Q: The target is a DUF6916 domain-containing protein from Gammaproteobacteria.

Target sequence: MIDRIGAEDFENLPDNSLAQRRDSGSVMLEVIEVVRLSAALRSVASFALILRENGARLWESQGIYVYDHPQHGELELFTVPIGSDAHGMRYEINFN

Starting minibinder: SEALRELLRRVRELRREVRRLERRYGGSRRFRRVARRVRDALDANEDLLRNGADPEEAIRIVSHNLDRLPRYLRQVIEQ

This is the structural model for those sequences.
Amino acid sequence: MIDRIGAEDFENLPDNSLAQRRDSGSVMLEVIEVVRLSAALRSVASFALILRENGARLWESQGIYVYDHPQHGELELFTVPIGSDAHGMRYEINFN
Amino acid sequence: SEALRELLRRVRELRREVRRLERRYGGSRRFRRVARRVRDALDANEDLLRNGADPEEAIRIVSHNLDRLPRYLRQVIEQ
Repeated sequence: MIDRIGAEDFENLPDNSLAQRRDSGSVMLEVIEVVRLSAALRSVASFALILRENGARLWESQGIYVYDHPQHGELELFTVPIGSDAHGMRYEINFN
Repeated sequence: SEALRELLRRVRELRREVRRLERRYGGSRRFRRVARRVRDALDANEDLLRNGADPEEAIRIVSHNLDRLPRYLRQVIEQ
């Protein structure tokens, strides 16, 4: 449950990264963008995270992954691969 | 390309299926949460198909993602 999590919880992470758990161990994903949606569209702010697995040429399947947040602990977040850039594979996570 | 057109067609089909299921199951908070996630995923996949820098990569990624979405919806309905 993503109750009481805001965009600011992802803007000052250690090493600007978030740990995603995988079968082979955790992988650090860099937070490359926090996209705030206009408050005029909703009474509660929503946002998207754009994460990058630096150096990755392949992607992890769309699905739910467990992330370790230094303050909030384990977060189960629906993650969508959105294609690579010059530095690695990017993913999108949307918060309501 | 033909693959691109087919995948865009599949996105449209899945959007219609989500709308149909929302009419039937939209009273469930759990279903509404999953449906929103699926709609967001469909939007992200369509954007990747239309705007991705590497069209062949986009086709591969979206094909894989769309194959998995129907199962995700079904699991929520079956509980």

A: Every structure described here, and every effect on binding, comes from computation rather than experiment.

Q: What does Asn65Phe, in the binder's third helix, do?

A: It is predicted to be strongly deleterious. In the parent, Asn65 lies against the target's Gln62 and Pro81, and its backbone hydrogen-bonds to Gln62. With phenylalanine there, no reliable bound arrangement emerges, so there are no new contacts to compare. A large, nonpolar ring may not fit a space that suits a small amide.

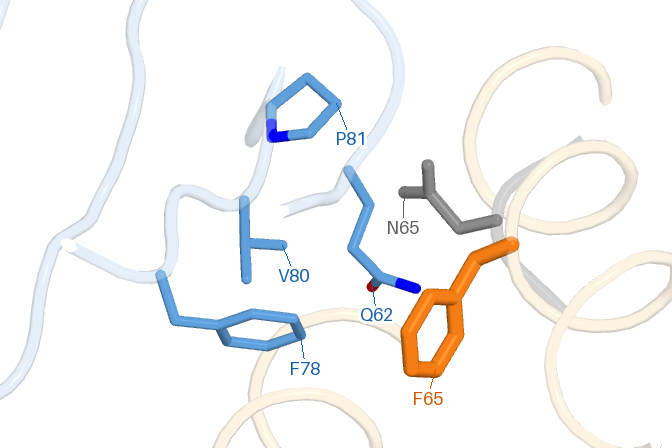
Asn65Phe is laid onto the parent's pose near the target's Gln62, Phe78, Val80 and Pro81, with the old side chain gray, the new one orange and target residues blue. Here and below, any dashes link polar atoms that lie close in one sampled model; some don't hold up in repeat predictions, and the text doesn't count them.

Q: What about Ile61Leu, a turn earlier on the same helix?

A: Predicted binding is sharply reduced. The binder's Ile61 rests on a hydrophobic patch formed by the target's Trp59, Pro81 and Met89, whereas the leucine design cannot be placed with confidence. Leucine has the same size but branches farther from the backbone. That could matter in this parent, though the contacts do not account for so large an effect.

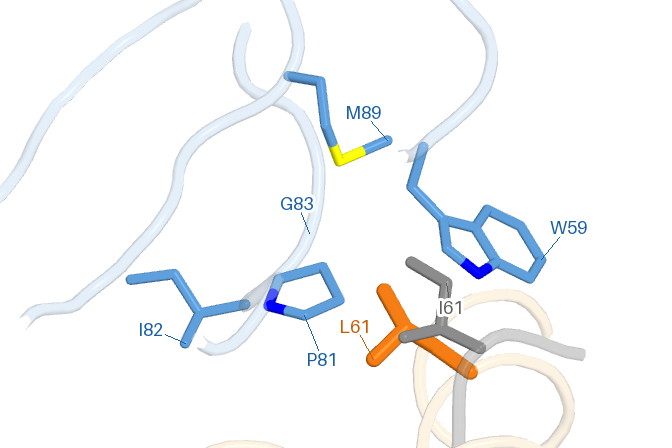
Ile61Leu is shown with the target's Trp59, Pro81, Ile82, Gly83 and Met89.

Q: How does Ala41Leu, in the second helix, fare?

A: Predicted affinity falls steeply. Ala41 sets its methyl group against Phe78, on a strand of the target, and the leucine design has no dependable pose. The helix probably passes so close to the strand here that a longer side chain pushes them apart, even though leucine is chemically a good partner for an aromatic ring.

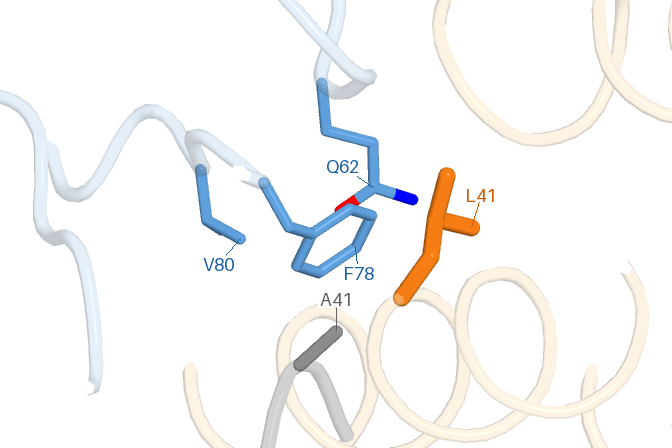
Ala41Leu is shown beside the target's Gln62, Phe78 and Val80.

Q: And Glu57Trp, in the third helix?

A: This substitution is predicted to impair binding severely. The binder's Glu57 hydrogen-bonds to both the side chain and the backbone of the target's Ser84. With tryptophan, the position of the binder becomes uncertain. An indole cannot accept hydrogen bonds as a carboxylate does, so the likely cost is the loss of that polar anchor.

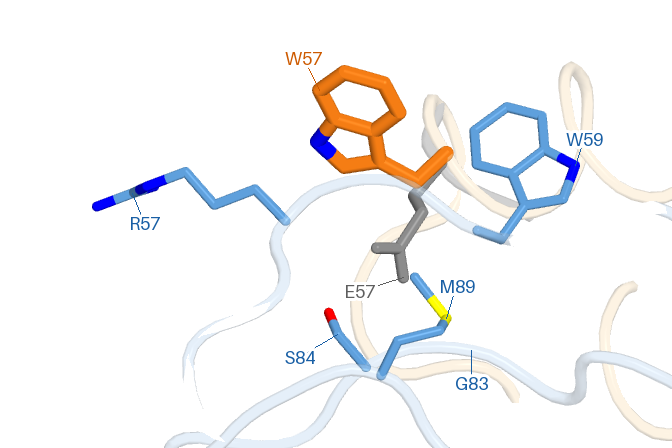
Glu57Trp is overlaid on the parent's pose, with the target's Arg57, Trp59, Gly83, Ser84 and Met89.

Q: What happens with Leu69His, farther along that helix?

A: Predicted binding is reduced. Leu69 packs against the target's Gln62, and histidine forms a hydrogen bond with that residue instead. Meanwhile the binder's Asn65 loses touch with the target's Pro81. The new bond apparently does not repay the lost packing, perhaps because a polar group at an interface must first give up its bonds to water.

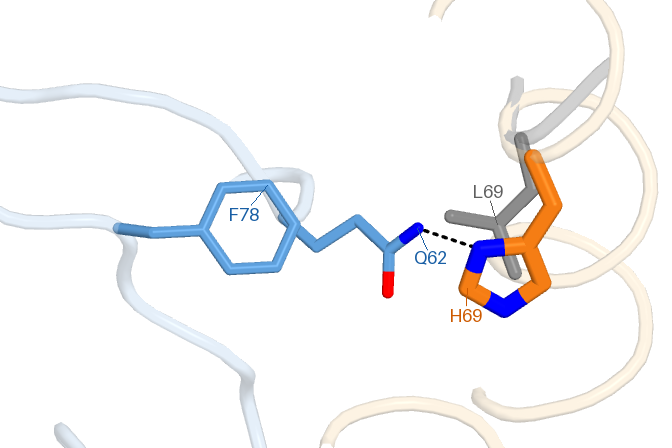
Leu69His is shown with the target's Gln62 and Phe78.

Q: What is the effect of Tyr72Met, another turn along?

A: It is predicted to be highly deleterious. The ring of Tyr72 lies against the target's Ile64 and Phe78, while the methionine design yields no convincing complex. Methionine is hydrophobic too, but it is slim and flexible, which suggests that this patch needs the broad, rigid face of a ring.

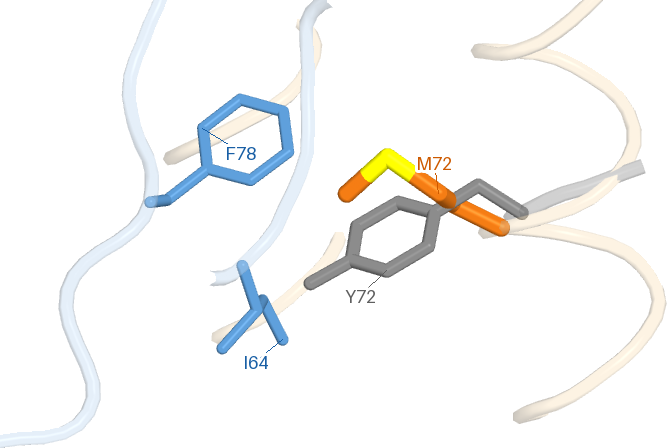
Tyr72Met is placed on the parent's pose beside the target's Ile64 and Phe78.

Q: Back at binder position 57, what does Glu57Thr do?

A: Predicted affinity drops a long way. Glutamate's hydrogen bonds to the target's Ser84 give way to a model with no trustworthy pose. Threonine has a hydroxyl, but it is probably too short to reach the same partner. With both a bulky and a small replacement failing, glutamate's combination of reach and hydrogen bonding looks important.

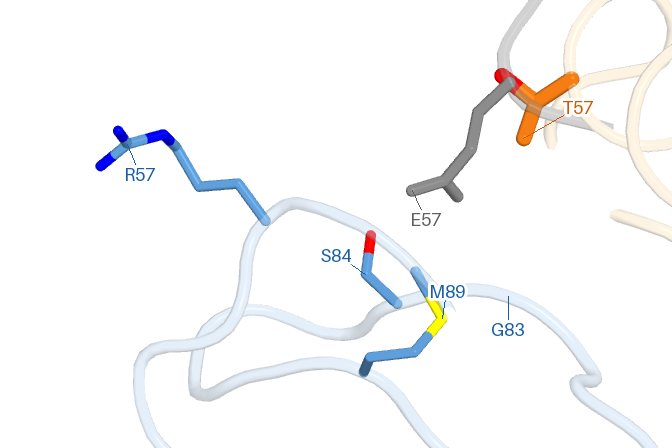
Glu57Thr is shown near the target's Arg57, Gly83, Ser84 and Met89.

Q: How about Arg37Asn, in the second helix?

A: It is predicted to be beneficial, and this design becomes the parent. Arginine and asparagine both pack against the target's Phe78, so the contacts alone do not explain the gain. One possibility is that a compact, neutral amide settles beside the ring more easily than a long, charged chain.

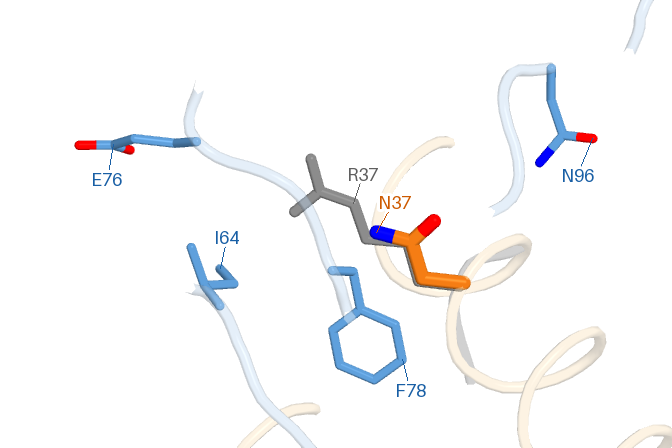
Arg37Asn is shown with the target's Ile64, Glu76, Phe78 and Asn96.

Q: And Asn37His, at the same position?

A: Predicted binding is reduced, so Asn37 stays. Histidine touches the target's Phe78 just as asparagine does, and again the contacts give no reason for the difference. Asparagine is the smallest of the three residues seen here, which would fit a preference for little bulk.

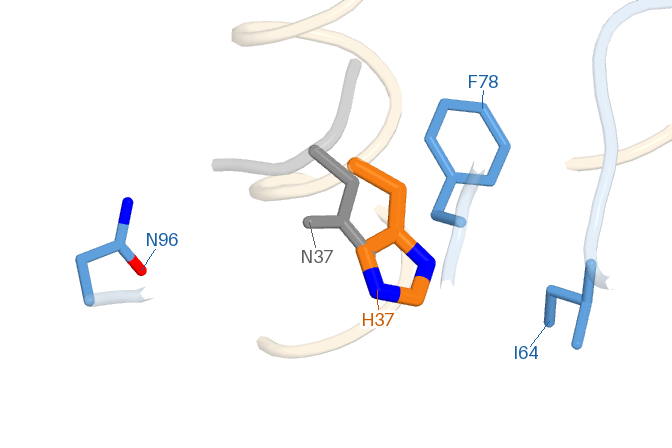
Asn37His is shown with the target's Ile64, Phe78 and Asn96.

Q: What comes of Asp47Arg, also in the second helix?

A: Predicted affinity rises, and Arg47 is carried forward alongside Asn37. Aspartate makes no lasting contact with the target, whereas arginine forms a salt bridge with Glu92, on one of the target's strands. The gain plausibly comes from replacing a short, negative side chain with one that has the length and opposite charge to pair with that glutamate.

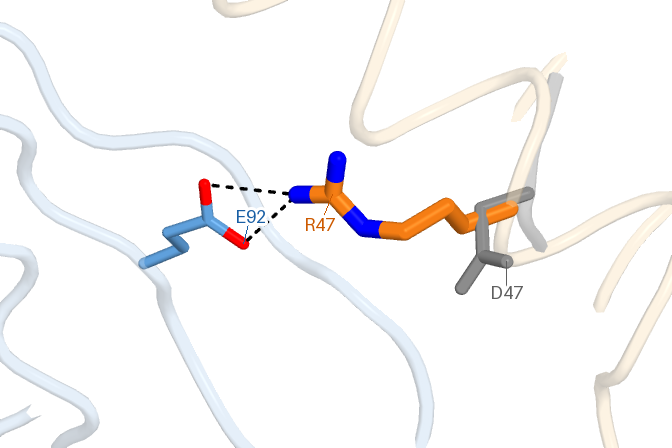
Asp47Arg is shown with the target's Glu92.

Q: What does Asn45Tyr, on that same helix, do?

A: It is predicted to improve binding and joins the parent. Asn45 hydrogen-bonds to the target's Gln62; tyrosine keeps a bond to that residue and also packs against the target's Val80. It seems to suit a spot where polar and hydrophobic partners sit together.

Other contacts shift as well. The binder's Glu57 now touches the target's Gly83, and its Tyr72 packs on Gln62 and hydrogen-bonds to that residue's backbone. The binder's Asn65 and Arg68 lose their packing on the target's Pro81 and Ser61, respectively. The benefit may therefore reflect a resettled interface as well as the ring itself.

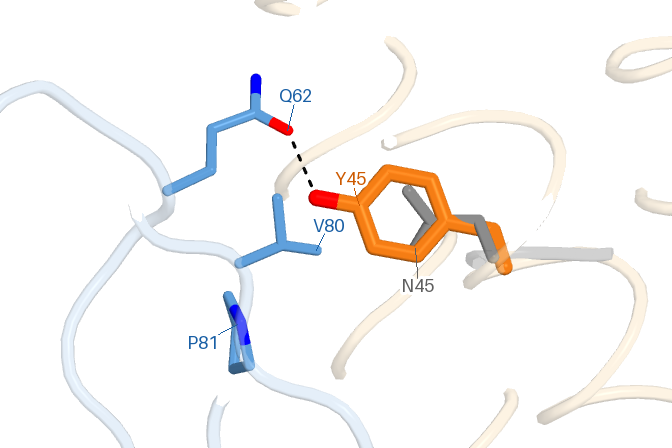
Asn45Tyr is shown with the target's Gln62, Val80 and Pro81.

Q: With this parent, how does Asn65Pro fare?

A: Predicted binding is greatly reduced. Asn65 now packs against the target's Gln62 and hydrogen-bonds to it through both its own backbone and that of Gln62. The proline design has no credible pose. Proline lacks a backbone NH and tends to distort a helix, and like phenylalanine it has no side-chain amide, so both failures point to a need for asparagine's close, polar fit.

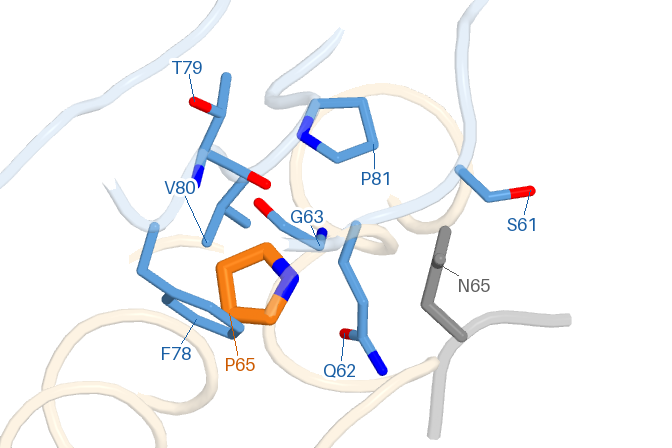
Asn65Pro is laid onto the parent's pose, with the target's Ser61, Gln62, Gly63, Phe78, Thr79, Val80 and Pro81.

Q: What about Arg36Glu, in the second helix?

A: It is predicted to be neutral, and the parent keeps Arg36. Arginine packs against Asn96, the target's last residue; glutamate does the same and adds a hydrogen bond. Since neither that bond nor the reversed charge makes an appreciable difference, this is probably an exposed edge where water competes for polar groups.

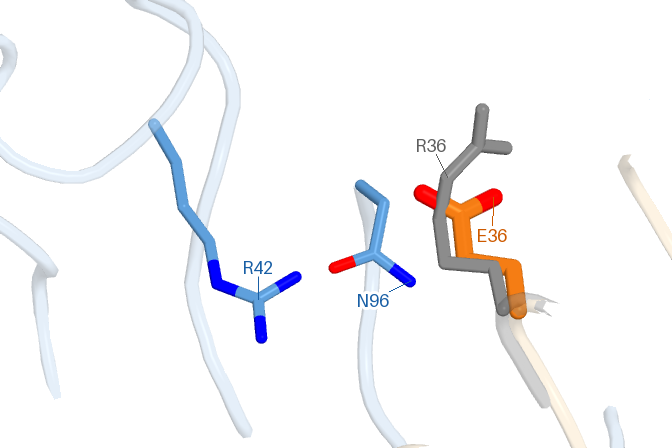
Arg36Glu is shown with the target's Arg42 and Asn96.

Q: What is the result of Glu57Leu?

A: It is predicted to impair binding. The binder's Glu57 packs on the target's Gly83 and Ser84 and hydrogen-bonds to Ser84. Leucine gives all of this up and leans on the target's Trp59, while the binder's Tyr72 loses its packing and hydrogen bond with the target's Gln62. As with tryptophan and threonine, the missing Ser84 anchor is the likely cause. The drop is smaller this time, but the parent differs, so that does not establish leucine as the better substitute.

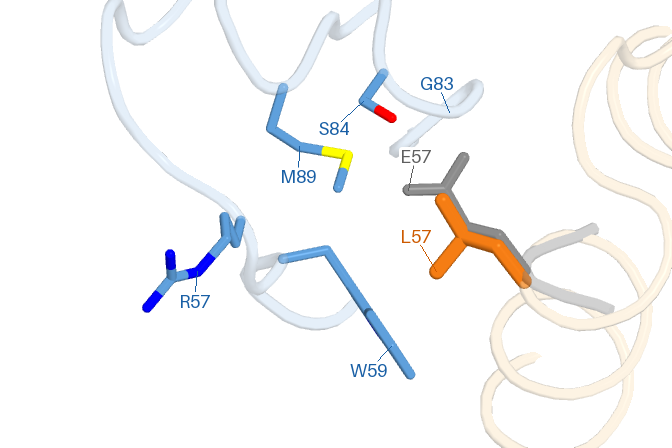
Glu57Leu is shown with the target's Arg57, Trp59, Gly83, Ser84 and Met89.

Q: And Arg68Gln, in the third helix?

A: Predicted binding is essentially unchanged, so the substitution is not kept. In this parent, Arg68 only grazes the target's Gln62, and glutamine merely brushes the target's Ser61 and Gln62. Neither side chain engages much, which probably explains why the positive charge is dispensable.

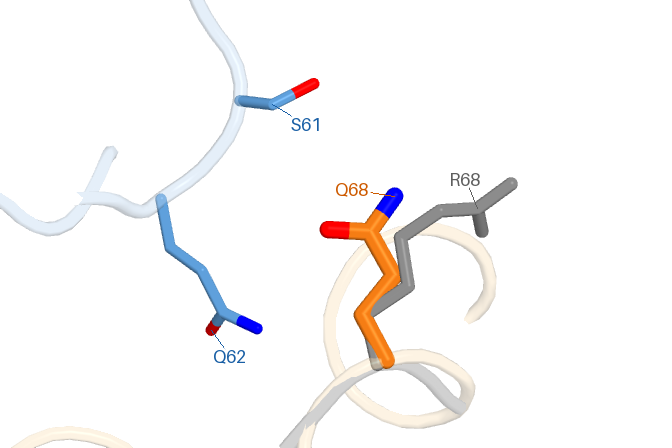
Arg68Gln is shown beside the target's Ser61 and Gln62.

Q: What does Leu48Ile, in the second helix, do?

A: Predicted affinity holds about level, and Leu48 remains. Both side chains pack against the target's Ile82, so this hydrophobic contact appears to accept either shape. The binder's Tyr72 loses its packing and hydrogen bond with the target's Gln62 at no evident cost, suggesting that those particular contacts are not essential.

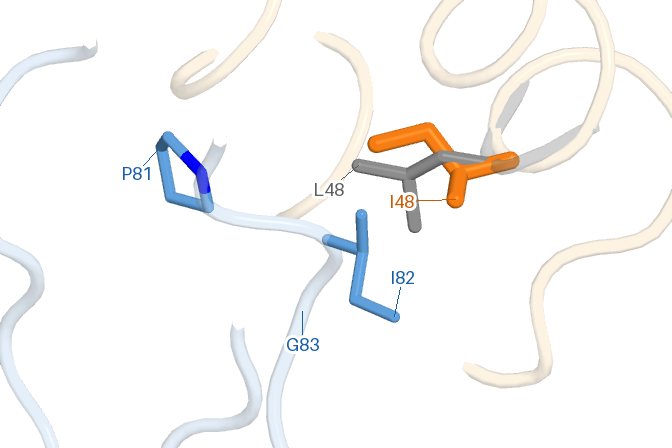
Leu48Ile is shown with the target's Pro81, Ile82 and Gly83.

Q: How does Ile61Leu fare in the current parent?

A: Here it is predicted to be neutral, and Ile61 is retained. Isoleucine and leucine both rest on the target's Trp59 and Pro81. The same substitution was strongly deleterious in the predictions for the starting design, so leucine's shape cannot be inherently unsuitable. The three substitutions gained since then may together steady the interface enough to absorb it.

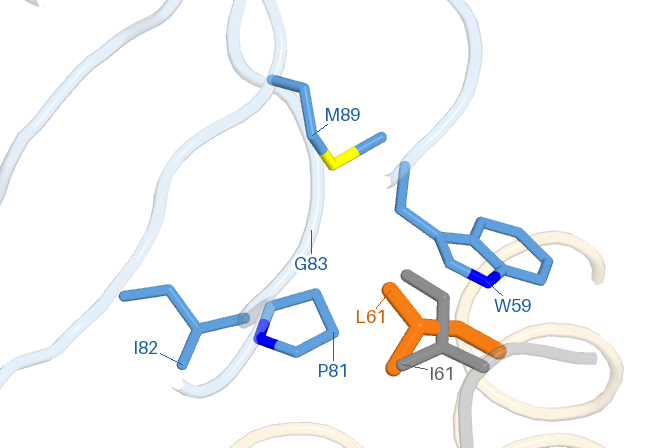
Ile61Leu is shown with the target's Trp59, Pro81, Ile82, Gly83 and Met89.

Q: Which design is best overall?

A: It is the one carrying Arg37Asn, Asn45Tyr and Asp47Arg, all in the second helix. Its predicted binding is much better than that of the starting design, and its interface is modelled with confidence.

Final sequence: SEALRELLRRVRELRREVRRLERRYGGSRRFRRVARNVRDALDAYERLLRNGADPEEAIRIVSHNLDRLPRYLRQVIEQ

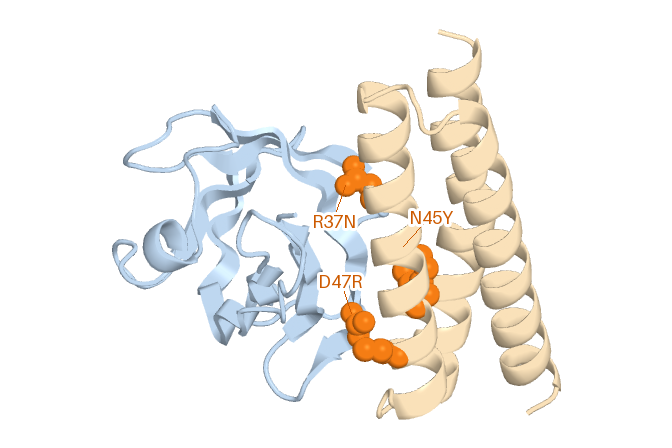
The whole final complex is shown with the target pale blue, the binder pale orange and the side chains that differ from the start as orange spheres.

Q: What does this target want from a binder?

A: The predictions favor two helices lying across the target's strands and its loop around Gln62. Around the target's Phe78, they favor a compact amide at binder position 37, a very small side chain at 41 and an aromatic ring at 72. The target's Gln62 is best served by Asn65, Leu69 and Tyr45, whose ring also covers the target's Val80.

Elsewhere, the predictions favor glutamate at binder position 57 to hydrogen-bond with the target's Ser84, and arginine at 47 to pair with its Glu92. Branched hydrophobic side chains suit position 48, against the target's Ile82, and position 61, against its Trp59 and Pro81, with isoleucine the safer choice at 61. Binder positions 36 and 68 tolerate the polar replacements tried.

The changes to avoid, on these predictions, are added bulk at binder positions 37 and 41, phenylalanine or proline at 65, loss of the carboxylate at 57 or the ring at 72, and trading the packing of Leu69 for histidine's hydrogen bond.